# Stepwise mutation of a minibinder against a Microviridae nonstructural protein

The target is a nonstructural protein from Microviridae.

Target sequence: MKKVYYAVYDRKAELFSAPFLEIKDGTAIRAIQDLVVNSPDHAFAKHPSDFSLHKLGEFDDVSGVITGQMPEKLQEIENLVGE

Starting binder sequence: SYEERRARFIAALDAGLAALSELVVQIKASGGAERDEAKMQLYVQGGSLASEAEVRSEELGDPEVRRDFQRRKPSIFKQA

All structures are computed models, and the effects on binding are predictions that have not been tested by experiment.

## Step 1. D36Q + V44L

Both mutations lie in the binder's second helix, where Asp36 hydrogen-bonds to target His42 and the Ala43 backbone, and Val44 rests against target Phe20. Predicted binding is far weaker than for the starting design, which remains the parent sequence. The variant has no reliable modeled placement on the target. Both side chains grow and may crowd their sites, but their effects cannot be separated.

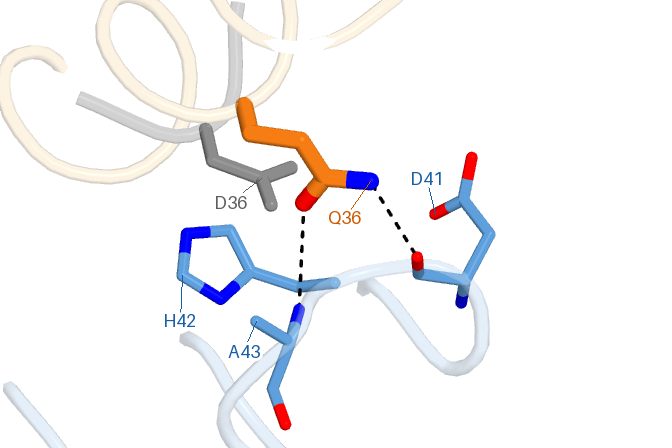
D36Q beside target Asp41, His42 and Ala43, with the old side chain in gray, the new one in orange and target residues in blue. Throughout, dashed lines are the polar contacts of just the one model drawn; the discussion ignores those that don't recur across predictions.

## Step 2. Y43V + V44F

This step shifts an aromatic ring one position along the second helix. In the parent sequence, Tyr43 lies against target Asp34 and Leu35, and Val44 against target Phe20. The variant ranks far lower and is discarded. No trustworthy binding mode emerges. Valine may be too short to replace the tyrosine, phenylalanine may be too large for position 44, or both.

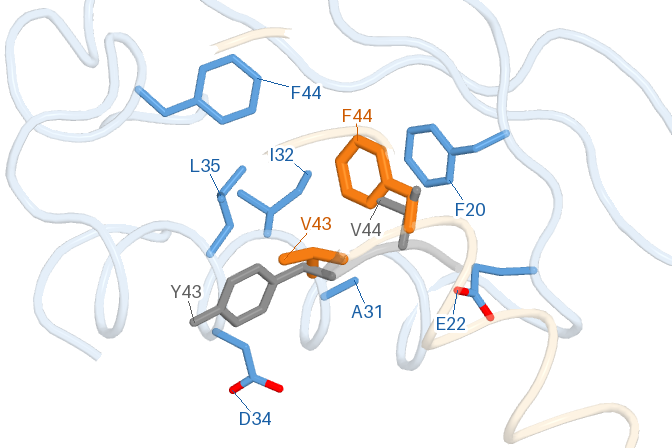
Y43V + V44F with target residues including Phe20, Asp34 and Leu35.

## Step 3. S48H + E52W

Binder Ser48 forms a hydrogen bond through its backbone to target Glu22, while Glu52, a helical turn away, only grazes target Met1 and Lys3. Predicted affinity is much lower, and the parent sequence is retained. His48 makes just marginal contact with target Lys3, Leu21 and Glu22, and Trp52 finds no lasting partner. Elsewhere, binder Arg35 gains a salt bridge to target Asp41 and binder Tyr43 reaches target Asn38. These gains apparently do not offset the loss of the hydrogen bond or of the acidic group near Lys3.

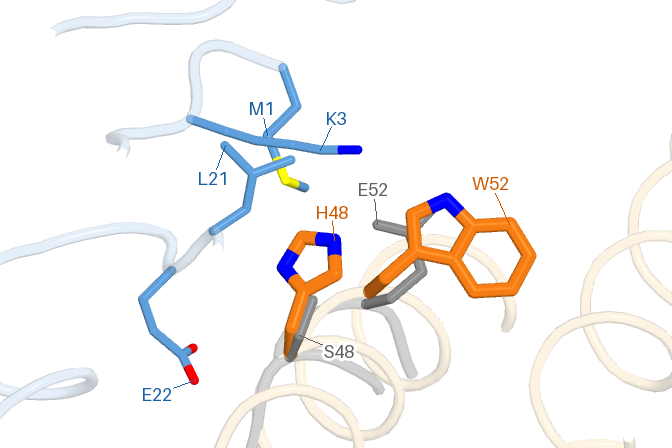
S48H + E52W near target Met1, Lys3, Leu21 and Glu22.

## Step 4. I10V + K39E

Ile10, in the binder's first helix, has no persistent target contact, whereas Lys39, in the second, forms a salt bridge with target Asp41. Predicted binding is stronger, and both mutations enter the parent sequence. Val10 also stays off the target, while Glu39 hydrogen-bonds to target Ser39 and leans on His42. Its location makes position 39 the likelier contributor, despite the lost salt bridge, but neither mutation is tested alone.

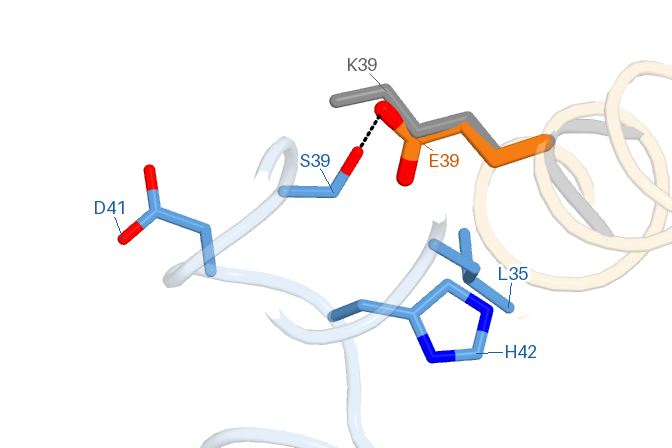
K39E with target Leu35, Ser39, Asp41 and His42.

## Step 5. Y43E

Glutamate replaces binder Tyr43, whose ring lies against the target helix bearing Asp34 and Leu35. The variant is far inferior by the score and is dropped. Glu43 touches only Leu35, and binder Glu39 loses its hydrogen bond to target Ser39. New contacts from binder Met40 to target Val8 and Phe20, and from binder Gln41 to the target Ala18 backbone, do not compensate. The likely cost is the exchange of a broad aromatic surface for a negative charge near Asp34.

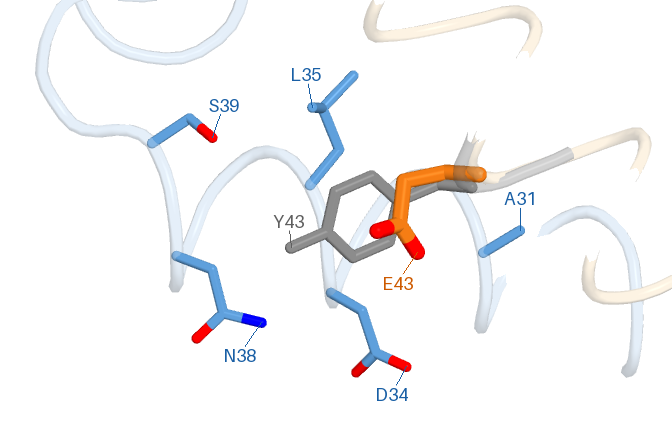
Y43E with target residues including Asp34, Leu35 and Asn38.

## Step 6. E39Q + V44K

Binder Glu39, which contacts target Ser39 and His42, becomes its neutral amide, and Val44, next to target Phe20, becomes lysine. Predicted binding is greatly reduced, so neither mutation is kept. The modeled complex is too uncertain to assign contacts. A long, charged side chain at a nonpolar contact is a plausible cause, although Gln39 may contribute.

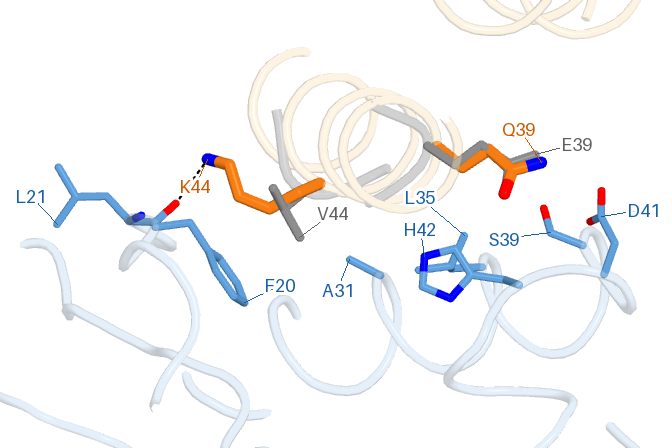
E39Q + V44K with target residues including Phe20, Ser39 and His42.

## Step 7. E52F

In the current parent sequence, binder Glu52 forms a salt bridge with target Lys3. With phenylalanine there, predicted affinity is lower, and glutamate is retained. Phe52 makes no consistent target contact, and binder Val55 separates from target Met1. The ring seems to offer nothing in return for the lost charge pair.

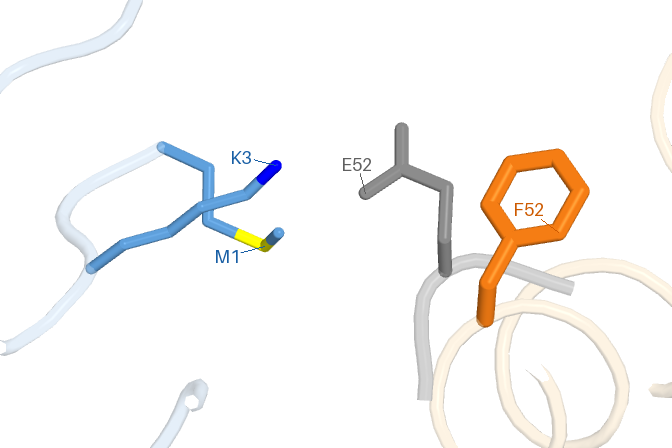
E52F near target Met1 and Lys3.

## Step 8. D36H + E39K

Binder Asp36, hydrogen-bonded to target His42 and Ala43, becomes histidine, and Glu39, beside target Ser39 and His42, reverts to lysine. The pair ranks far lower than the parent sequence and is rejected. His36 keeps the backbone bond to His42 and touches Ala43, but now bonds to the target backbone at Asp41 instead of Ala43. Lys39 lies along target Leu35 and Ser39 without recovering its salt bridge. Both the altered bonding at 36 and the return of lysine may be responsible.

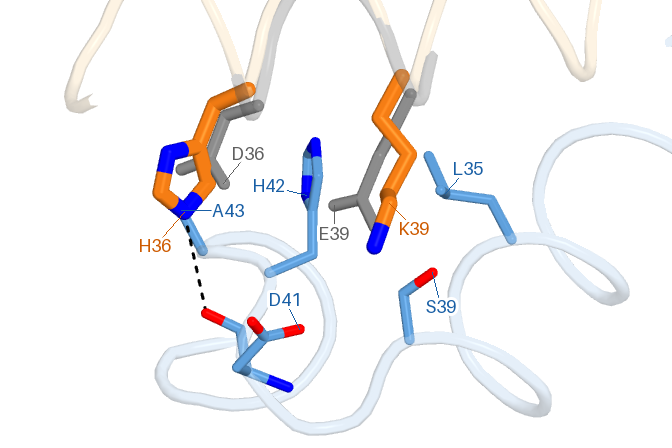
D36H + E39K with target Leu35, Ser39, Asp41, His42 and Ala43.

## Step 9. E39L

Leucine replaces binder Glu39, which hydrogen-bonds to target Ser39 and touches His42. Predicted binding is essentially unchanged, and the parent sequence stands. Leu39 preserves the His42 contact, binder Arg35 pairs with target Asp41, and binder Val55 loses touch with target Met1. Neither the negative charge at 39 nor its hydrogen bond appears essential.

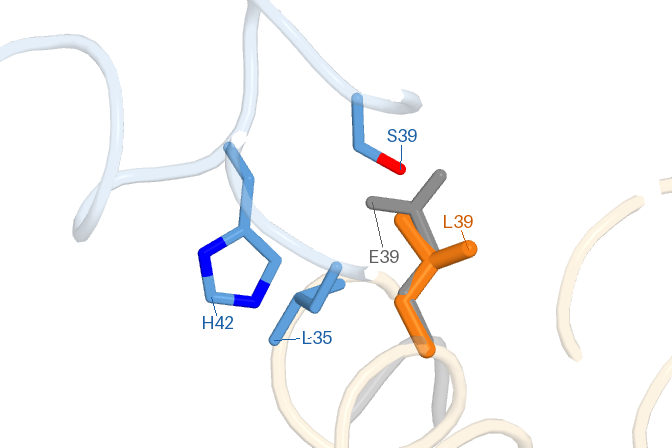
E39L beside target Leu35, Ser39 and His42.

## Step 10. M40Y

Binder Met40, in the second helix, sits against the nonpolar target residues Leu35 and Phe44. With tyrosine in its place, predicted affinity is higher, and M40Y is carried forward.

Tyr40 keeps both contacts, extends to target Ser17, Phe20 and Ile32, and hydrogen-bonds to Ser17 and the Ala18 backbone. Farther along, binder Ser48 gains a hydrogen bond to the target Leu21 backbone and binder Ser51 gains one to target Glu22, while binder Glu39 loses its bond to target Ser39. The ring probably fills the hydrophobic site more completely than methionine, with its hydroxyl satisfied by polar groups at the edge.

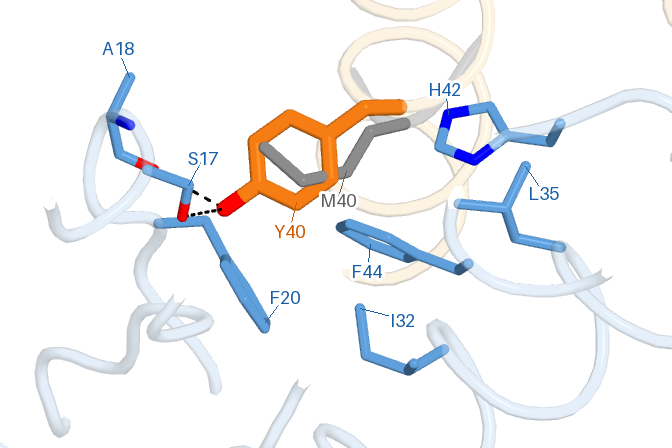
M40Y among target residues including Ser17, Ala18, Phe20, Ile32, Leu35 and Phe44.

## Step 11. D36N + S51N

Asparagine replaces both binder Asp36, at target His42 and Ala43, and binder Ser51, which hydrogen-bonds to target Glu22 and touches Ile23. Predicted binding is much weaker, and the pair is not adopted. Each asparagine reproduces its predecessor's contacts, so these do not explain the result. However, binder Ser48 loses its bond to target Leu21, and binder Arg56 loses a salt bridge to target Asp61. A small displacement of the helix or the missing charge at 36 may be involved.

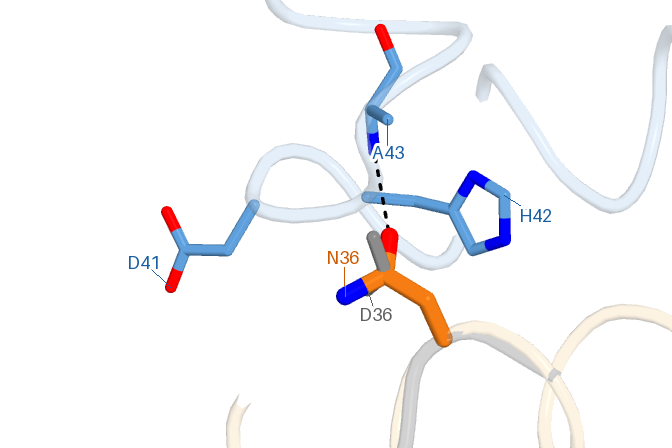
D36N beside target Asp41, His42 and Ala43.

## Step 12. D36L + V55I

These mutations fall at opposite ends of the binding surface, where binder Asp36 engages target His42 and Ala43 and binder Val55 touches target Met1. By the score, the variant is far inferior to the parent sequence, which is kept. Leu36 maintains the His42 contacts but has no polar side chain to bond to the Ala43 backbone, while Ile55 still meets Met1. The missing hydrogen bond is the most evident candidate for the decline.

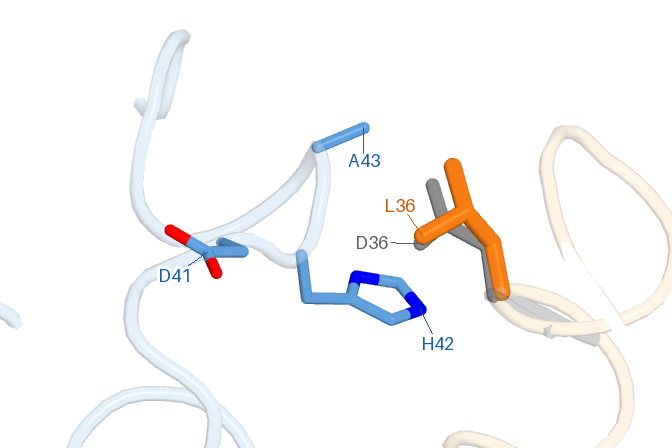
D36L, from the variant carrying V55I, with target Asp41, His42 and Ala43.

## Step 13. D36L + V55L

Leucine again replaces binder Asp36 at target His42 and Ala43, this time with leucine also replacing Val55 at target Met1. Predicted binding is reduced, and the parent sequence is retained. Leu36 again lacks the Ala43 bond, and binder Tyr40 loses contact with target Ile32. Leu55 reaches target Ile23 as well as Met1, which may explain why the penalty is milder than in step 12, whose variant differs only at position 55.

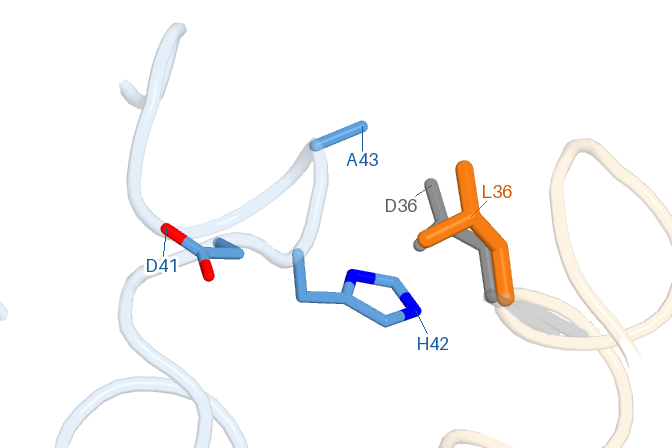
D36L, from the variant carrying V55L, with target Asp41, His42 and Ala43.

## Step 14. G47A

Binder Gly47, within the second helix, has only glancing contact with target Glu22. The alanine variant ranks about level with the parent sequence and is not carried forward. Ala47 brushes target Glu22 and Ala31. The added methyl group seems to fit without burying enough surface to matter.

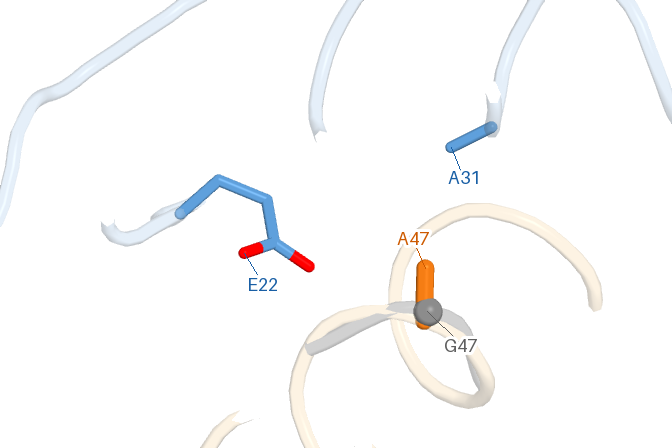
G47A near target Glu22 and Ala31.

## Step 15. D62A

Asp62 lies in a binder loop and has no sustained contact with the target. Predicted binding is improved, and D62A joins the parent sequence. Ala62 is likewise out of contact, so the interface offers no direct explanation. An indirect effect through loop conformation or net charge is possible.

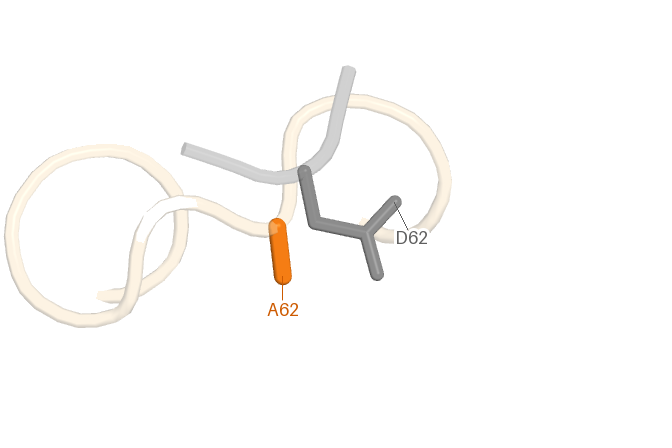
D62A in the binder, with no target residue close enough to be drawn.

## Step 16. S51N

Binder Ser51, which hydrogen-bonds to target Glu22 and rests on Ile23, is now mutated alone. Predicted affinity is lower, so serine stays. Asn51 retains both contacts, but the bond between binder Ser48 and the target Leu21 backbone disappears, as in step 11. This may signal that the larger side chain disturbs the seating of the helix. S51N could therefore account for part of the larger decline in that step.

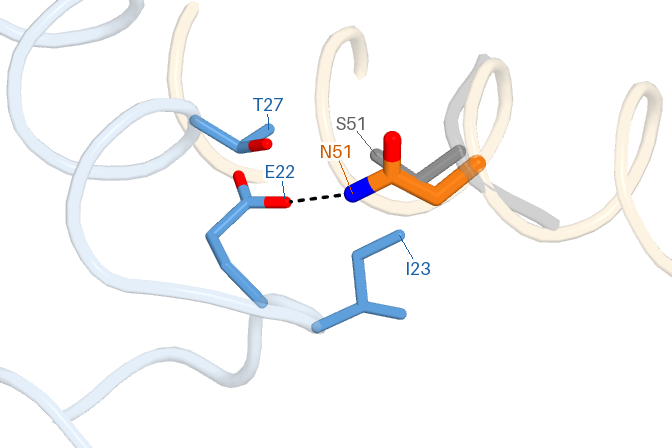
S51N with target Glu22, Ile23 and Thr27.

## Step 17. S48Y

Binder Ser48 hydrogen-bonds to the target Leu21 backbone and, through its own backbone, to target Glu22. Tyrosine leaves predicted binding about the same and is not adopted. Tyr48 keeps the Glu22 bond, lies against Leu21 instead of bonding to it, and forms a hydrogen bond with target Lys3. The gains and losses appear to balance, which suggests that bulk at position 48 does not by itself explain step 3.

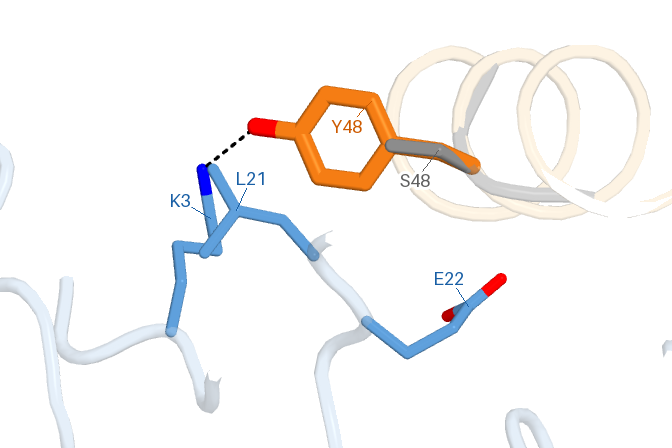
S48Y with target Lys3, Leu21 and Glu22.

## Step 18. E39A

Alanine truncates binder Glu39, whose remaining contact is with target His42. Predicted affinity is comparable to that of the parent sequence, which is retained. Ala39 only skims target Leu35 and His42. Together with E39L, this suggests that glutamate contributes little here, and that any benefit at this position in step 4 comes from removing lysine.

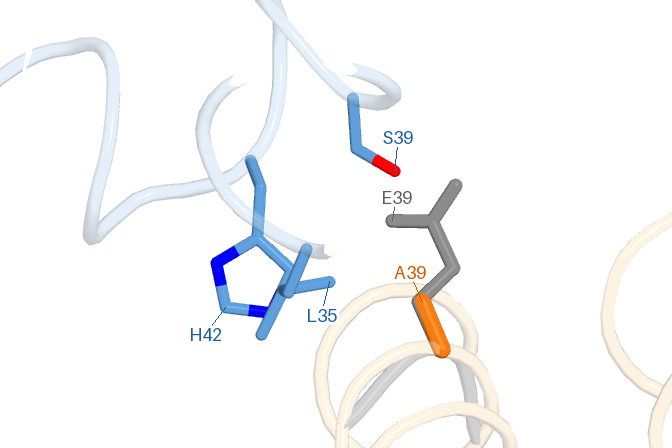
E39A near target Leu35, Ser39 and His42.

## Final design and interface preferences

The best design carries I10V + K39E + M40Y + D62A, and its predicted binding is far stronger than that of the starting design.

Final binder sequence: SYEERRARFVAALDAGLAALSELVVQIKASGGAERDEAEYQLYVQGGSLASEAEVRSEELGAPEVRRDFQRRKPSIFKQA

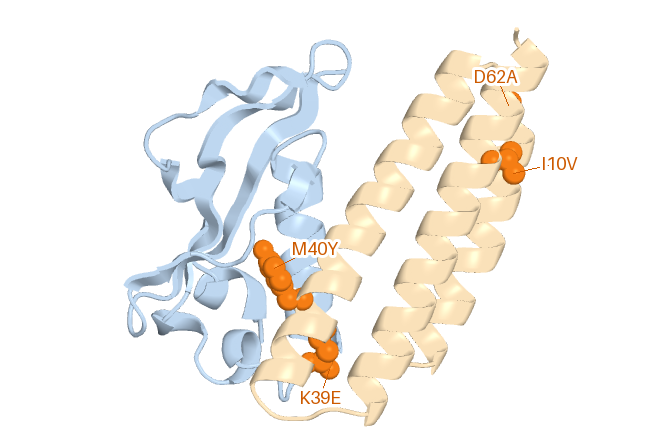
The final complex, with the target in pale blue, the binder in pale orange and the side chains that differ from the start as orange spheres.

The predictions favor a binder that presents one helix with an aromatic and nonpolar center. Tyrosine at 40 meets target Phe20, Ile32, Leu35 and Phe44 while hydrogen-bonding to Ser17 and Ala18. Tyrosine at 43 covers target Asp34, Leu35 and Asn38, and a compact valine at 44 adjoins target Phe20.

On either side, the models favor aspartate at 36 against target His42 and Ala43, a small serine at 51 against target Glu22 and Ile23, and glutamate at 52 opposite target Lys3. Binder Val55 adds a nonpolar contact with target Met1. Other binder positions are more permissive: 39 accepts glutamate, leucine or alanine, 47 glycine or alanine, and 48 serine or tyrosine. Away from the interface, alanine is preferred to aspartate at 62.

The predictions disfavor glutamate at 43, asparagine at 51, phenylalanine at 52 and possibly lysine at 39. Every variant that replaces binder Asp36 or Val44 also ranks lower, so both are best retained, although each is mutated only together with another residue.